Scientist: The target is small ribosomal subunit protein uS9, from the Terrabacteria group: MDTNTAYGTGRRKTSIARVWISAGDGDVQVNDKPVAEYFVRHALVQRALQPLVATQNDGKLSVRAFTKGGGIAGQADALRHGIAKALVALDEENRSLLGPLGLLTRDPRAKERKKPFCRGARRRKQFSKR

The starting antibody Fv, numbered sequentially along its heavy (H:) and light (L:) chains, is: VH: QVQLVQSGAEVKKPGSSVKVSCKASGGTLLSNAFSWVRQAPGQGLEWMGRIIGGNGIRNYAQKFQGRVTITADKSTSTAYMELSSLRSEDTAVYYCARTKYDIIFSGYYFDYWGQGTLVTVSS VL: DIQMTQSPSSVSASVGDRVTITCRASQGFSYGLAWYQQTPGKAPKLLIYAADNLHSGVPSRFSGSGSGTDFTLTISSLQPEDFATYYCQQYYSTPRTFGPGTKVDIK

Folding the sequences together gives this model.
Amino acid sequence: MDTNTAYGTGRRKTSIARVWISAGDGDVQVNDKPVAEYFVRHALVQRALQPLVATQNDGKLSVRAFTKGGGIAGQADALRHGIAKALVALDEENRSLLGPLGLLTRDPRAKERKKPFCRGARRRKQFSKR
Amino acid sequence: QVQLVQSGAEVKKPGSSVKVSCKASGGTLLSNAFSWVRQAPGQGLEWMGRIIGGNGIRNYAQKFQGRVTITADKSTSTAYMELSSLRSEDTAVYYCARTKYDIIFSGYYFDYWGQGTLVTVSS
Amino acid sequence: DIQMTQSPSSVSASVGDRVTITCRASQGFSYGLAWYQQTPGKAPKLLIYAADNLHSGVPSRFSGSGSGTDFTLTISSLQPEDFATYYCQQYYSTPRTFGPGTKVDIK
């Protein structure tokens, strides 16, 4: 364990990520695999690693993570959340960069899911009377 | 147009040290990472280590850990590589190269190279 | 560790020839591969990154392809300035490794 290791836990639906970050060569491992091998889809990798880019830490910090639960997309979101939390633990000033981007909150899109919009919303358009 | 200009050739005795400089044009040192790669006569390329210009974080290849020191001077936009306890097998051309990071693969490649510095180790 | 090999180790060719160089990895991957050109007495020069993307200023006669364990650099019509040694480099996983090189000589 080196002197600048920080830890964070991320969550998205049933997905959980446990994340350690440290100074290093920029290597990112998920479940003992390179991140690109684990997620396969480059869009998921870019999404998961967004907090590193947002804090200008891409290529400067190494990440080791363990993800479980849910689907691959949910795990990528859990990883993103976990990396953001670990970055704040590493340097509290990262909060000012990550907070406005919504990267520190667990559930930025849950409102659409919790409101069954399609089931109820269209019924009331019927009473437009004029 | 990135330019990397290295110090001149050196002849060294076994057991001594060498320090090679690499000046980066236009202040690009602070926004970039730089690697040192060497090439023995008639041989391939061997990565030695890198420094991130802005924060000074350094990574060394295991083979060189304990013998190599990479530093940077922000005021002169110059990176340095010092190799100690020189042996005849350290005779090589030493290159500095700008390290380009690929976020998708968590990896790096070298998009601009210095002209190289020949270091000859002989008694 | 991913070990890289190259074939052929050397090739003799004439101006105008199509030259194909193969880089083989000890385990399969996609995209994390670069190609470099080194003329005698000069520094290496990046040709291709991410397996098939031409670096800025590189002539269109150079192309890269491949995935899995086999990656190919192709020079569609060899020019006099193309006589050099070509290296591949994987950057898919740690440690990042170079191939041993392929020398392209004038026939």

Colleague: Every structure here, and every verdict on whether binding rises, falls or holds, is computed rather than measured.

Scientist: The first mutant is H:L29S, at a CDR-H1 leucine with no steady target contact. If built, would it be expected to beat the starting design?

Colleague: Most likely, yes, so it becomes the current lead. The serine makes no steady contact either, but CDR-H2 shifts its hold. H:Arg50 gains a salt bridge with the target's Asp25, H:Ile52 packs against that aspartate as H:Asn59 leaves it, and H:Asn55 hydrogen-bonds to the target's Gly24 backbone. Any benefit is presumably indirect.

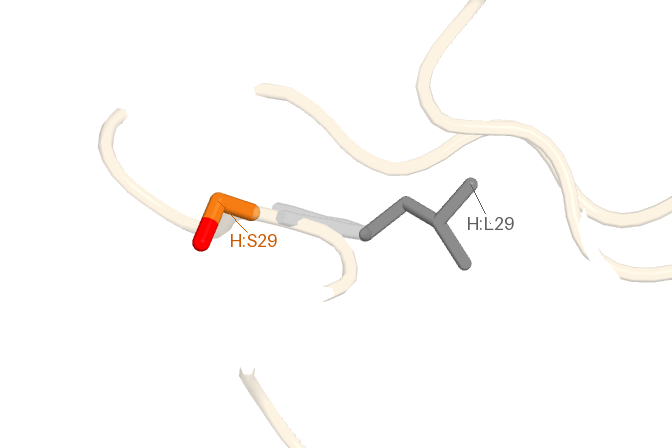
H:L29S, with no target residue near enough to draw; close-ups show old side chains in gray, new ones in orange and target residues in blue. Each close-up shows one of several predicted models, with close polar atoms joined by dashes; the text goes by what most predictions agree on, which may be fewer bonds.

Scientist: Next come H:T99L and H:S106T, in CDR-H3. H:Thr99 has no steady contact, and H:Ser106 touches the target's Asp27. Is affinity predicted to rise or fall?

Colleague: It rises in the prediction, and both edits are kept. H:Leu99 makes no steady contact, while H:Thr106 rests on the target's Val28, which may suit its extra methyl group. H:Tyr108 trades a backbone hydrogen bond with the target's Asp25 for packing on Gly59. H:Ile52 and L:Tyr31 each lose a contact, and H:Lys74 approaches the target's like-charged Lys60. Neither edit can be credited alone.

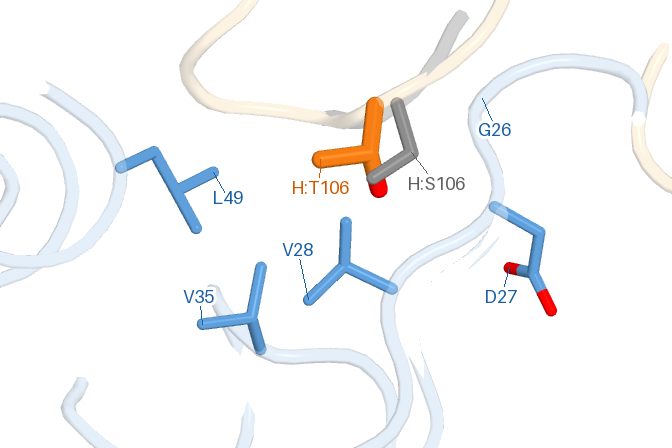
H:S106T beside the target's Asp27, Val28 and Val35.

Scientist: H:Ile57 in CDR-H2 lies against the target's Gly24, and L:Gly32 in CDR-L1 has no steady partner. What is the computed net effect of H:I57Y with L:G32V?

Colleague: A net gain in predicted binding, so this is now the current lead. The tyrosine covers the target's Gly24 and Asp25, the valine finds no steady partner, and H:Lys74 no longer sits near the target's Lys60. Relieving that repulsion might help, but the cause isn't isolated.

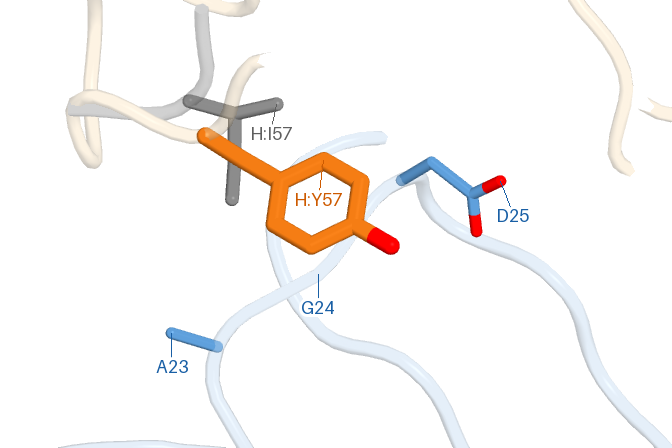
H:I57Y beside the target's Ala23, Gly24 and Asp25.

Scientist: Now H:L30D, H:I103L and L:F29I. Of the old residues, only H:Ile103 has steady contacts, with the target's Leu49 and Val53. What's the predicted binding outcome?

Colleague: An improvement, and all three join the current lead. H:Leu103 meets the same two hydrophobic helix residues, and the other two positions still lack steady contacts. Elsewhere, L:Tyr92 gains a hydrogen bond to the target's Glu37. That bond or leucine's different branching could contribute, but the edits came together.

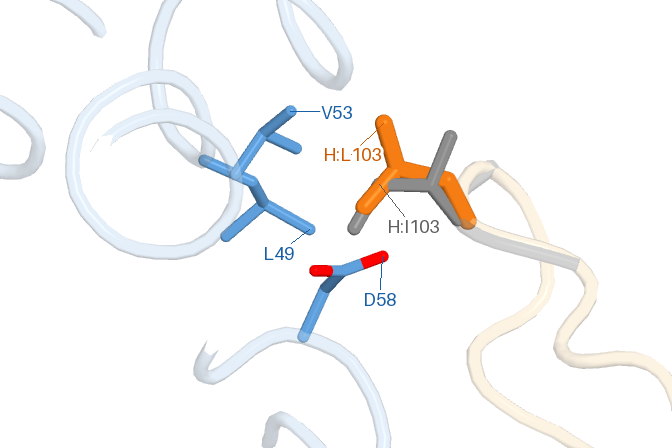
H:I103L beside the target's Leu49, Val53 and Asp58.

Scientist: Take H:Y101P with H:F105L. H:Tyr101 hydrogen-bonds to the target's Gly26 backbone and lies across Gly26, Asp58 and Gly59. H:Phe105 touches the target's Ala36 and His42. Does the modelling favor or disfavor the pair?

Colleague: It strongly disfavors it, so the current lead stays. No reliable bound arrangement emerges, leaving no new contacts to read. Two aromatic rings are gone and proline restricts the loop's backbone, any of which could be responsible.

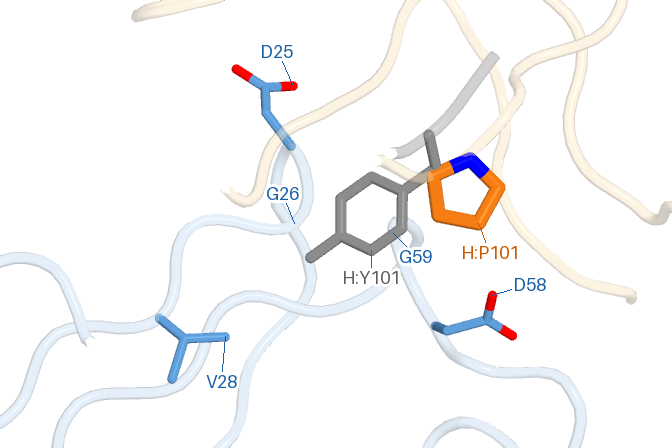
H:Y101P with the target's Gly26, Asp58 and Gly59.

Scientist: H:Ile104 sits against the target's His42, Val45 and Gln46, and H:Thr106 against its Val28. Would H:I104F plus H:T106L be expected to weaken or strengthen the association?

Colleague: Predicted binding weakens sharply, and both are dropped. H:Phe104 keeps the target's His42 and Val45 but loses Gln46, while H:Leu106 reaches Val28, Val35 and Leu49. Meanwhile H:Leu103 loses the target's Leu49, and H:Phe105 loses both its partners. The added bulk seems to push neighbors out of place.

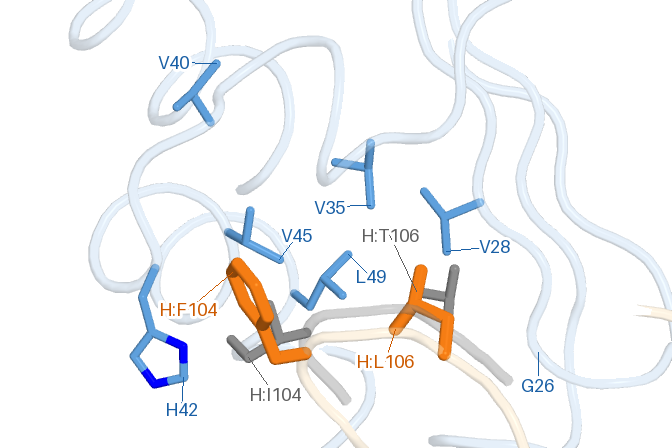
H:I104F and H:T106L among the target's Val28, Val35, His42, Val45 and Leu49.

Scientist: Consider H:Y57V with H:F105Y. H:Tyr57 covers the target's Gly24 and Asp25, and H:Phe105 its Ala36 and His42. Would that mutant be predicted to outdo the current lead?

Colleague: Probably not; they'd be about even, so the current lead stands. H:Val57 touches only the target's Gly24. H:Tyr105 keeps Ala36 and hydrogen-bonds to His42. Either both edits are tolerated or their effects cancel.

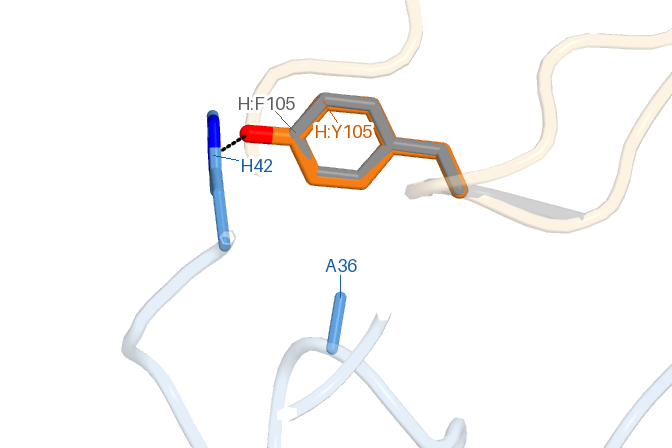
H:F105Y beside the target's Ala36 and His42.

Scientist: Next are H:N55Q, L:S30E and L:Y92N. H:Asn55 hydrogen-bonds to the backbone of the target's Gly24 and Lys60. L:Ser30 grazes the target's Glu37, while L:Tyr92 packs against Pro34 and Glu37 and hydrogen-bonds to the latter. Is computed affinity gained or lost?

Colleague: The prediction is a loss, and none is kept. H:Gln55 and L:Asn92 make no steady contacts, and L:Glu30 presses its negative charge against the target's Glu37. Lost hydrogen bonds, lost ring packing and repulsion are all plausible causes.

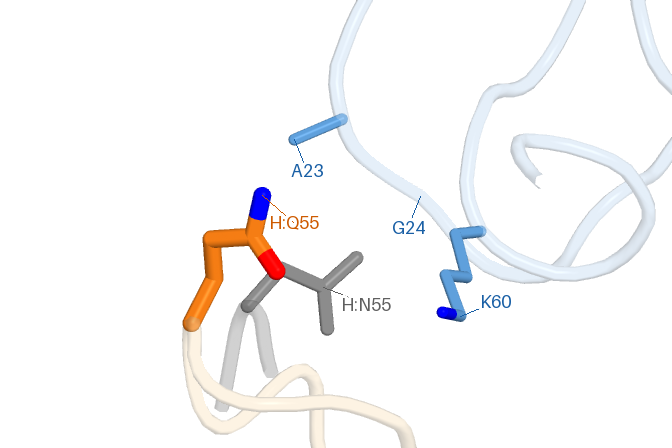
H:N55Q beside the target's Ala23, Gly24 and Lys60.

Scientist: Suppose H:F105Y, at the ring touching the target's Ala36 and His42, comes with H:Y108L. H:Tyr108 packs on the target's Gly59 and hydrogen-bonds to its backbone. What net effect is predicted?

Colleague: A net loss in modelled binding, so the current lead is unchanged. H:Tyr105 makes the same contacts as before, but H:Leu108 leaves the target's Gly59 for Asp25, with no hydrogen bond. Since H:F105Y appeared in an even mutant, suspicion falls on the leucine, though neither edit is seen alone.

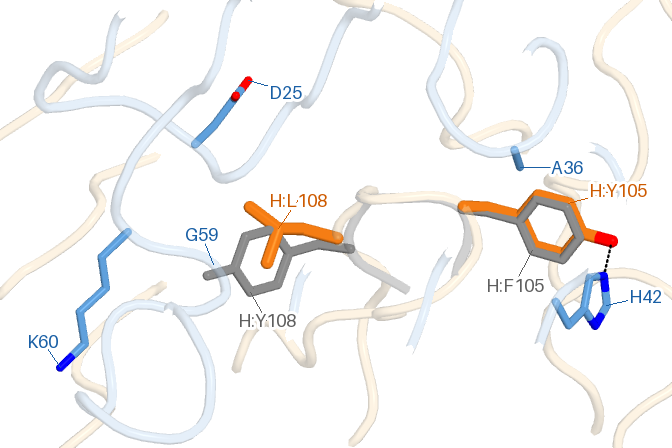
H:F105Y and H:Y108L with the target's Asp25, Ala36, His42 and Gly59.

Scientist: H:Y101F alone removes the hydroxyl from the tyrosine that bonds to the target's Gly26 and covers Gly26, Asp58 and Gly59. What's the expected outcome for binding?

Colleague: No meaningful shift is predicted, and the tyrosine stays. Phenylalanine loses the hydrogen bond but keeps all the packing. That suggests the ring matters more than the hydroxyl, perhaps because glycines leave backbone exposed for a flat side chain to lie on.

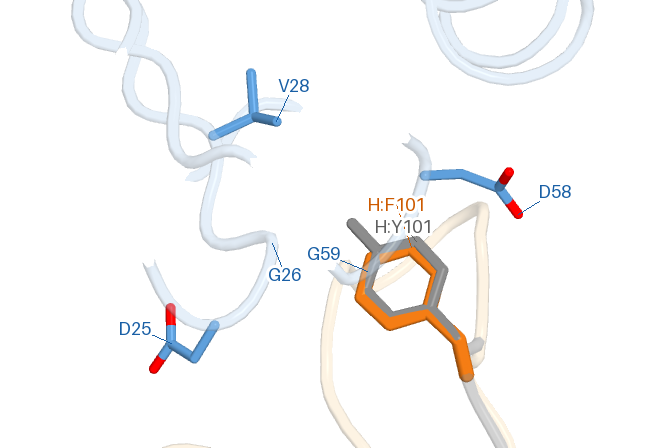
H:Y101F beside the target's Gly26, Asp58 and Gly59.

Scientist: And H:Y108W, replacing the tyrosine that packs and hydrogen-bonds at the target's Gly59? Do the predictions favor it or disfavor it?

Colleague: Neither, it seems, so it isn't adopted. Tryptophan still lies on the target's Gly59 and bonds to the Asp25 backbone instead. Unlike leucine, it offers both a flat face and a hydrogen-bond donor, which may be why it can stand in.

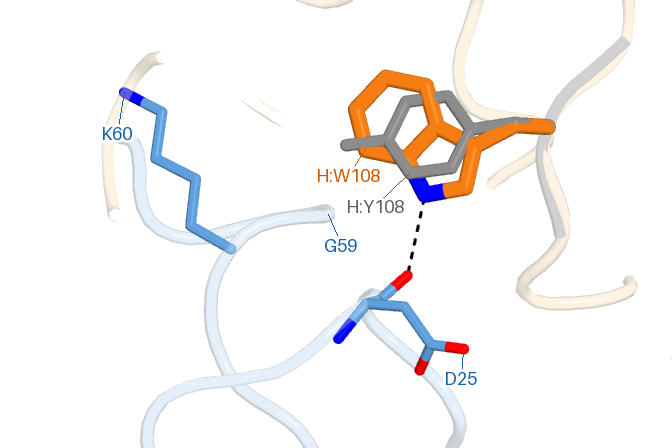
H:Y108W beside the target's Asp25, Gly59 and Lys60.

Scientist: H:Y101K with H:T106N changes the ring over the target's Gly26, Asp58 and Gly59, and the threonine on its Val28. Is the modelled association weaker or stronger?

Colleague: Far weaker by prediction, with no dependable binding geometry, so both are discarded. Lysine might seem suited to the target's Asp58, but it lacks a ring, and asparagine is a polar partner for Val28. Either could be the problem.

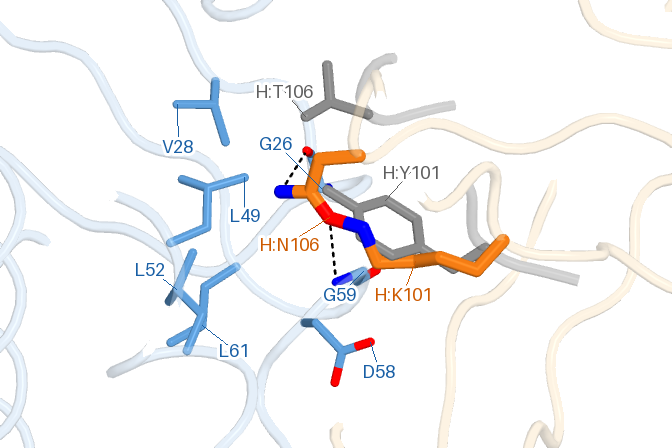
H:T106N and H:Y101K with the target's Gly26, Val28, Asp58 and Gly59.

Scientist: Now H:Y57H, H:Y101N and H:I104V. On the target, H:Tyr57 touches Gly24 and Asp25; H:Tyr101 touches Gly26, Asp58 and Gly59; and H:Ile104 touches His42, Val45 and Gln46. Would this mutant be expected to beat the current lead?

Colleague: Probably not; it is predicted to fall far short and is set aside. It has no trustworthy placement on the target. Every mutant lacking a ring at H:101 shares that fate, which points to the ring, although each carries other edits.

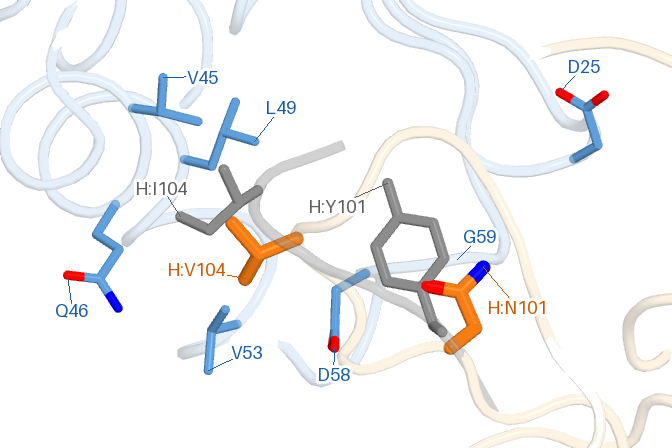
H:I104V and H:Y101N, laid onto the earlier design's pose, with the target's Val45, Gln46, Asp58 and Gly59.

Scientist: H:Phe34 has no steady contact, and H:Tyr57 covers the target's Gly24 and Asp25. Do H:F34I and H:Y57I gain or lose predicted affinity?

Colleague: Neither; computed affinity is roughly conserved, and the current lead remains. H:Ile34 has no steady contact, and H:Ile57 touches only the target's Gly24. As with valine there, the tyrosine's extra contact looks dispensable.

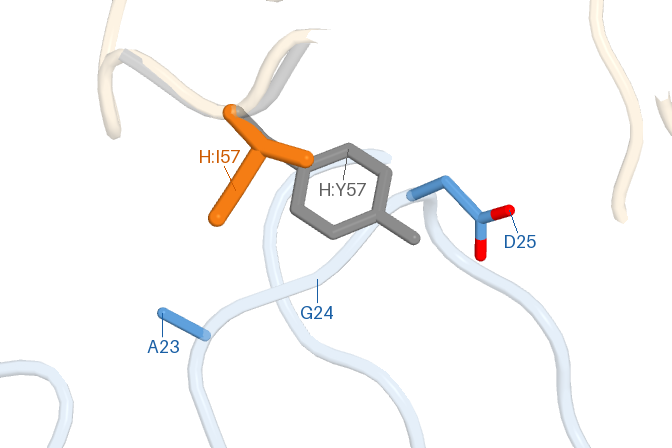
H:Y57I beside the target's Ala23, Gly24 and Asp25.

Scientist: Which design comes out best overall?

Colleague: The one carrying H:L29S, H:L30D, H:I57Y, H:T99L, H:I103L, H:S106T, L:F29I and L:G32V. It is predicted to bind far better than the start, with a confidently modelled interface: VH: QVQLVQSGAEVKKPGSSVKVSCKASGGTSDSNAFSWVRQAPGQGLEWMGRIIGGNGYRNYAQKFQGRVTITADKSTSTAYMELSSLRSEDTAVYYCARLKYDLIFTGYYFDYWGQGTLVTVSS VL: DIQMTQSPSSVSASVGDRVTITCRASQGISYVLAWYQQTPGKAPKLLIYAADNLHSGVPSRFSGSGSGTDFTLTISSLQPEDFATYYCQQYYSTPRTFGPGTKVDIK

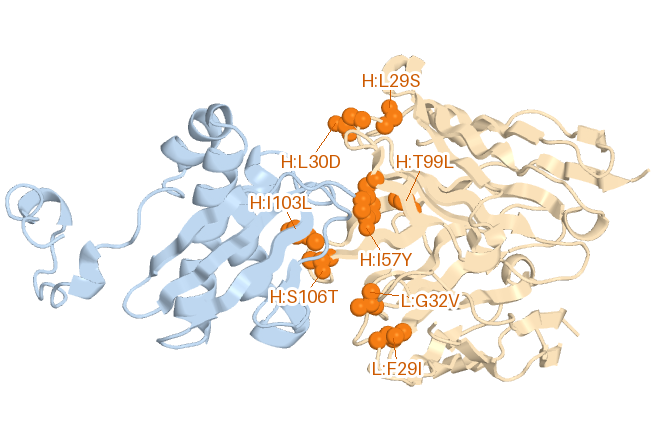
The whole final complex, with the target pale blue, the binder pale orange and side chains that differ from the start as orange spheres.

Scientist: So what does this target want from a binder?

Colleague: The predictions favor a CDR-H3 with rings against the target's glycine-containing loops: tyrosine or phenylalanine at H:101, and tyrosine or tryptophan at H:108. Against the target's helices, they favor leucine at H:103, isoleucine at H:104 and phenylalanine or tyrosine at H:105, with a compact threonine at H:106 on the target's Val28.

Around that core, the favored design pairs H:Arg50 with the target's Asp25, bonds H:Asn55 to the target's backbone and sets L:Tyr92 against the target's Pro34 and Glu37. H:57 appears to accept tyrosine, valine or isoleucine.

The predictions argue against losing the rings at H:101 or H:108, enlarging H:104 and H:106 together, or stripping the H:55 and L:92 hydrogen bonds while placing an acid beside the target's Glu37. Each of those warnings rests on combined edits, so the individual culprits remain inferred.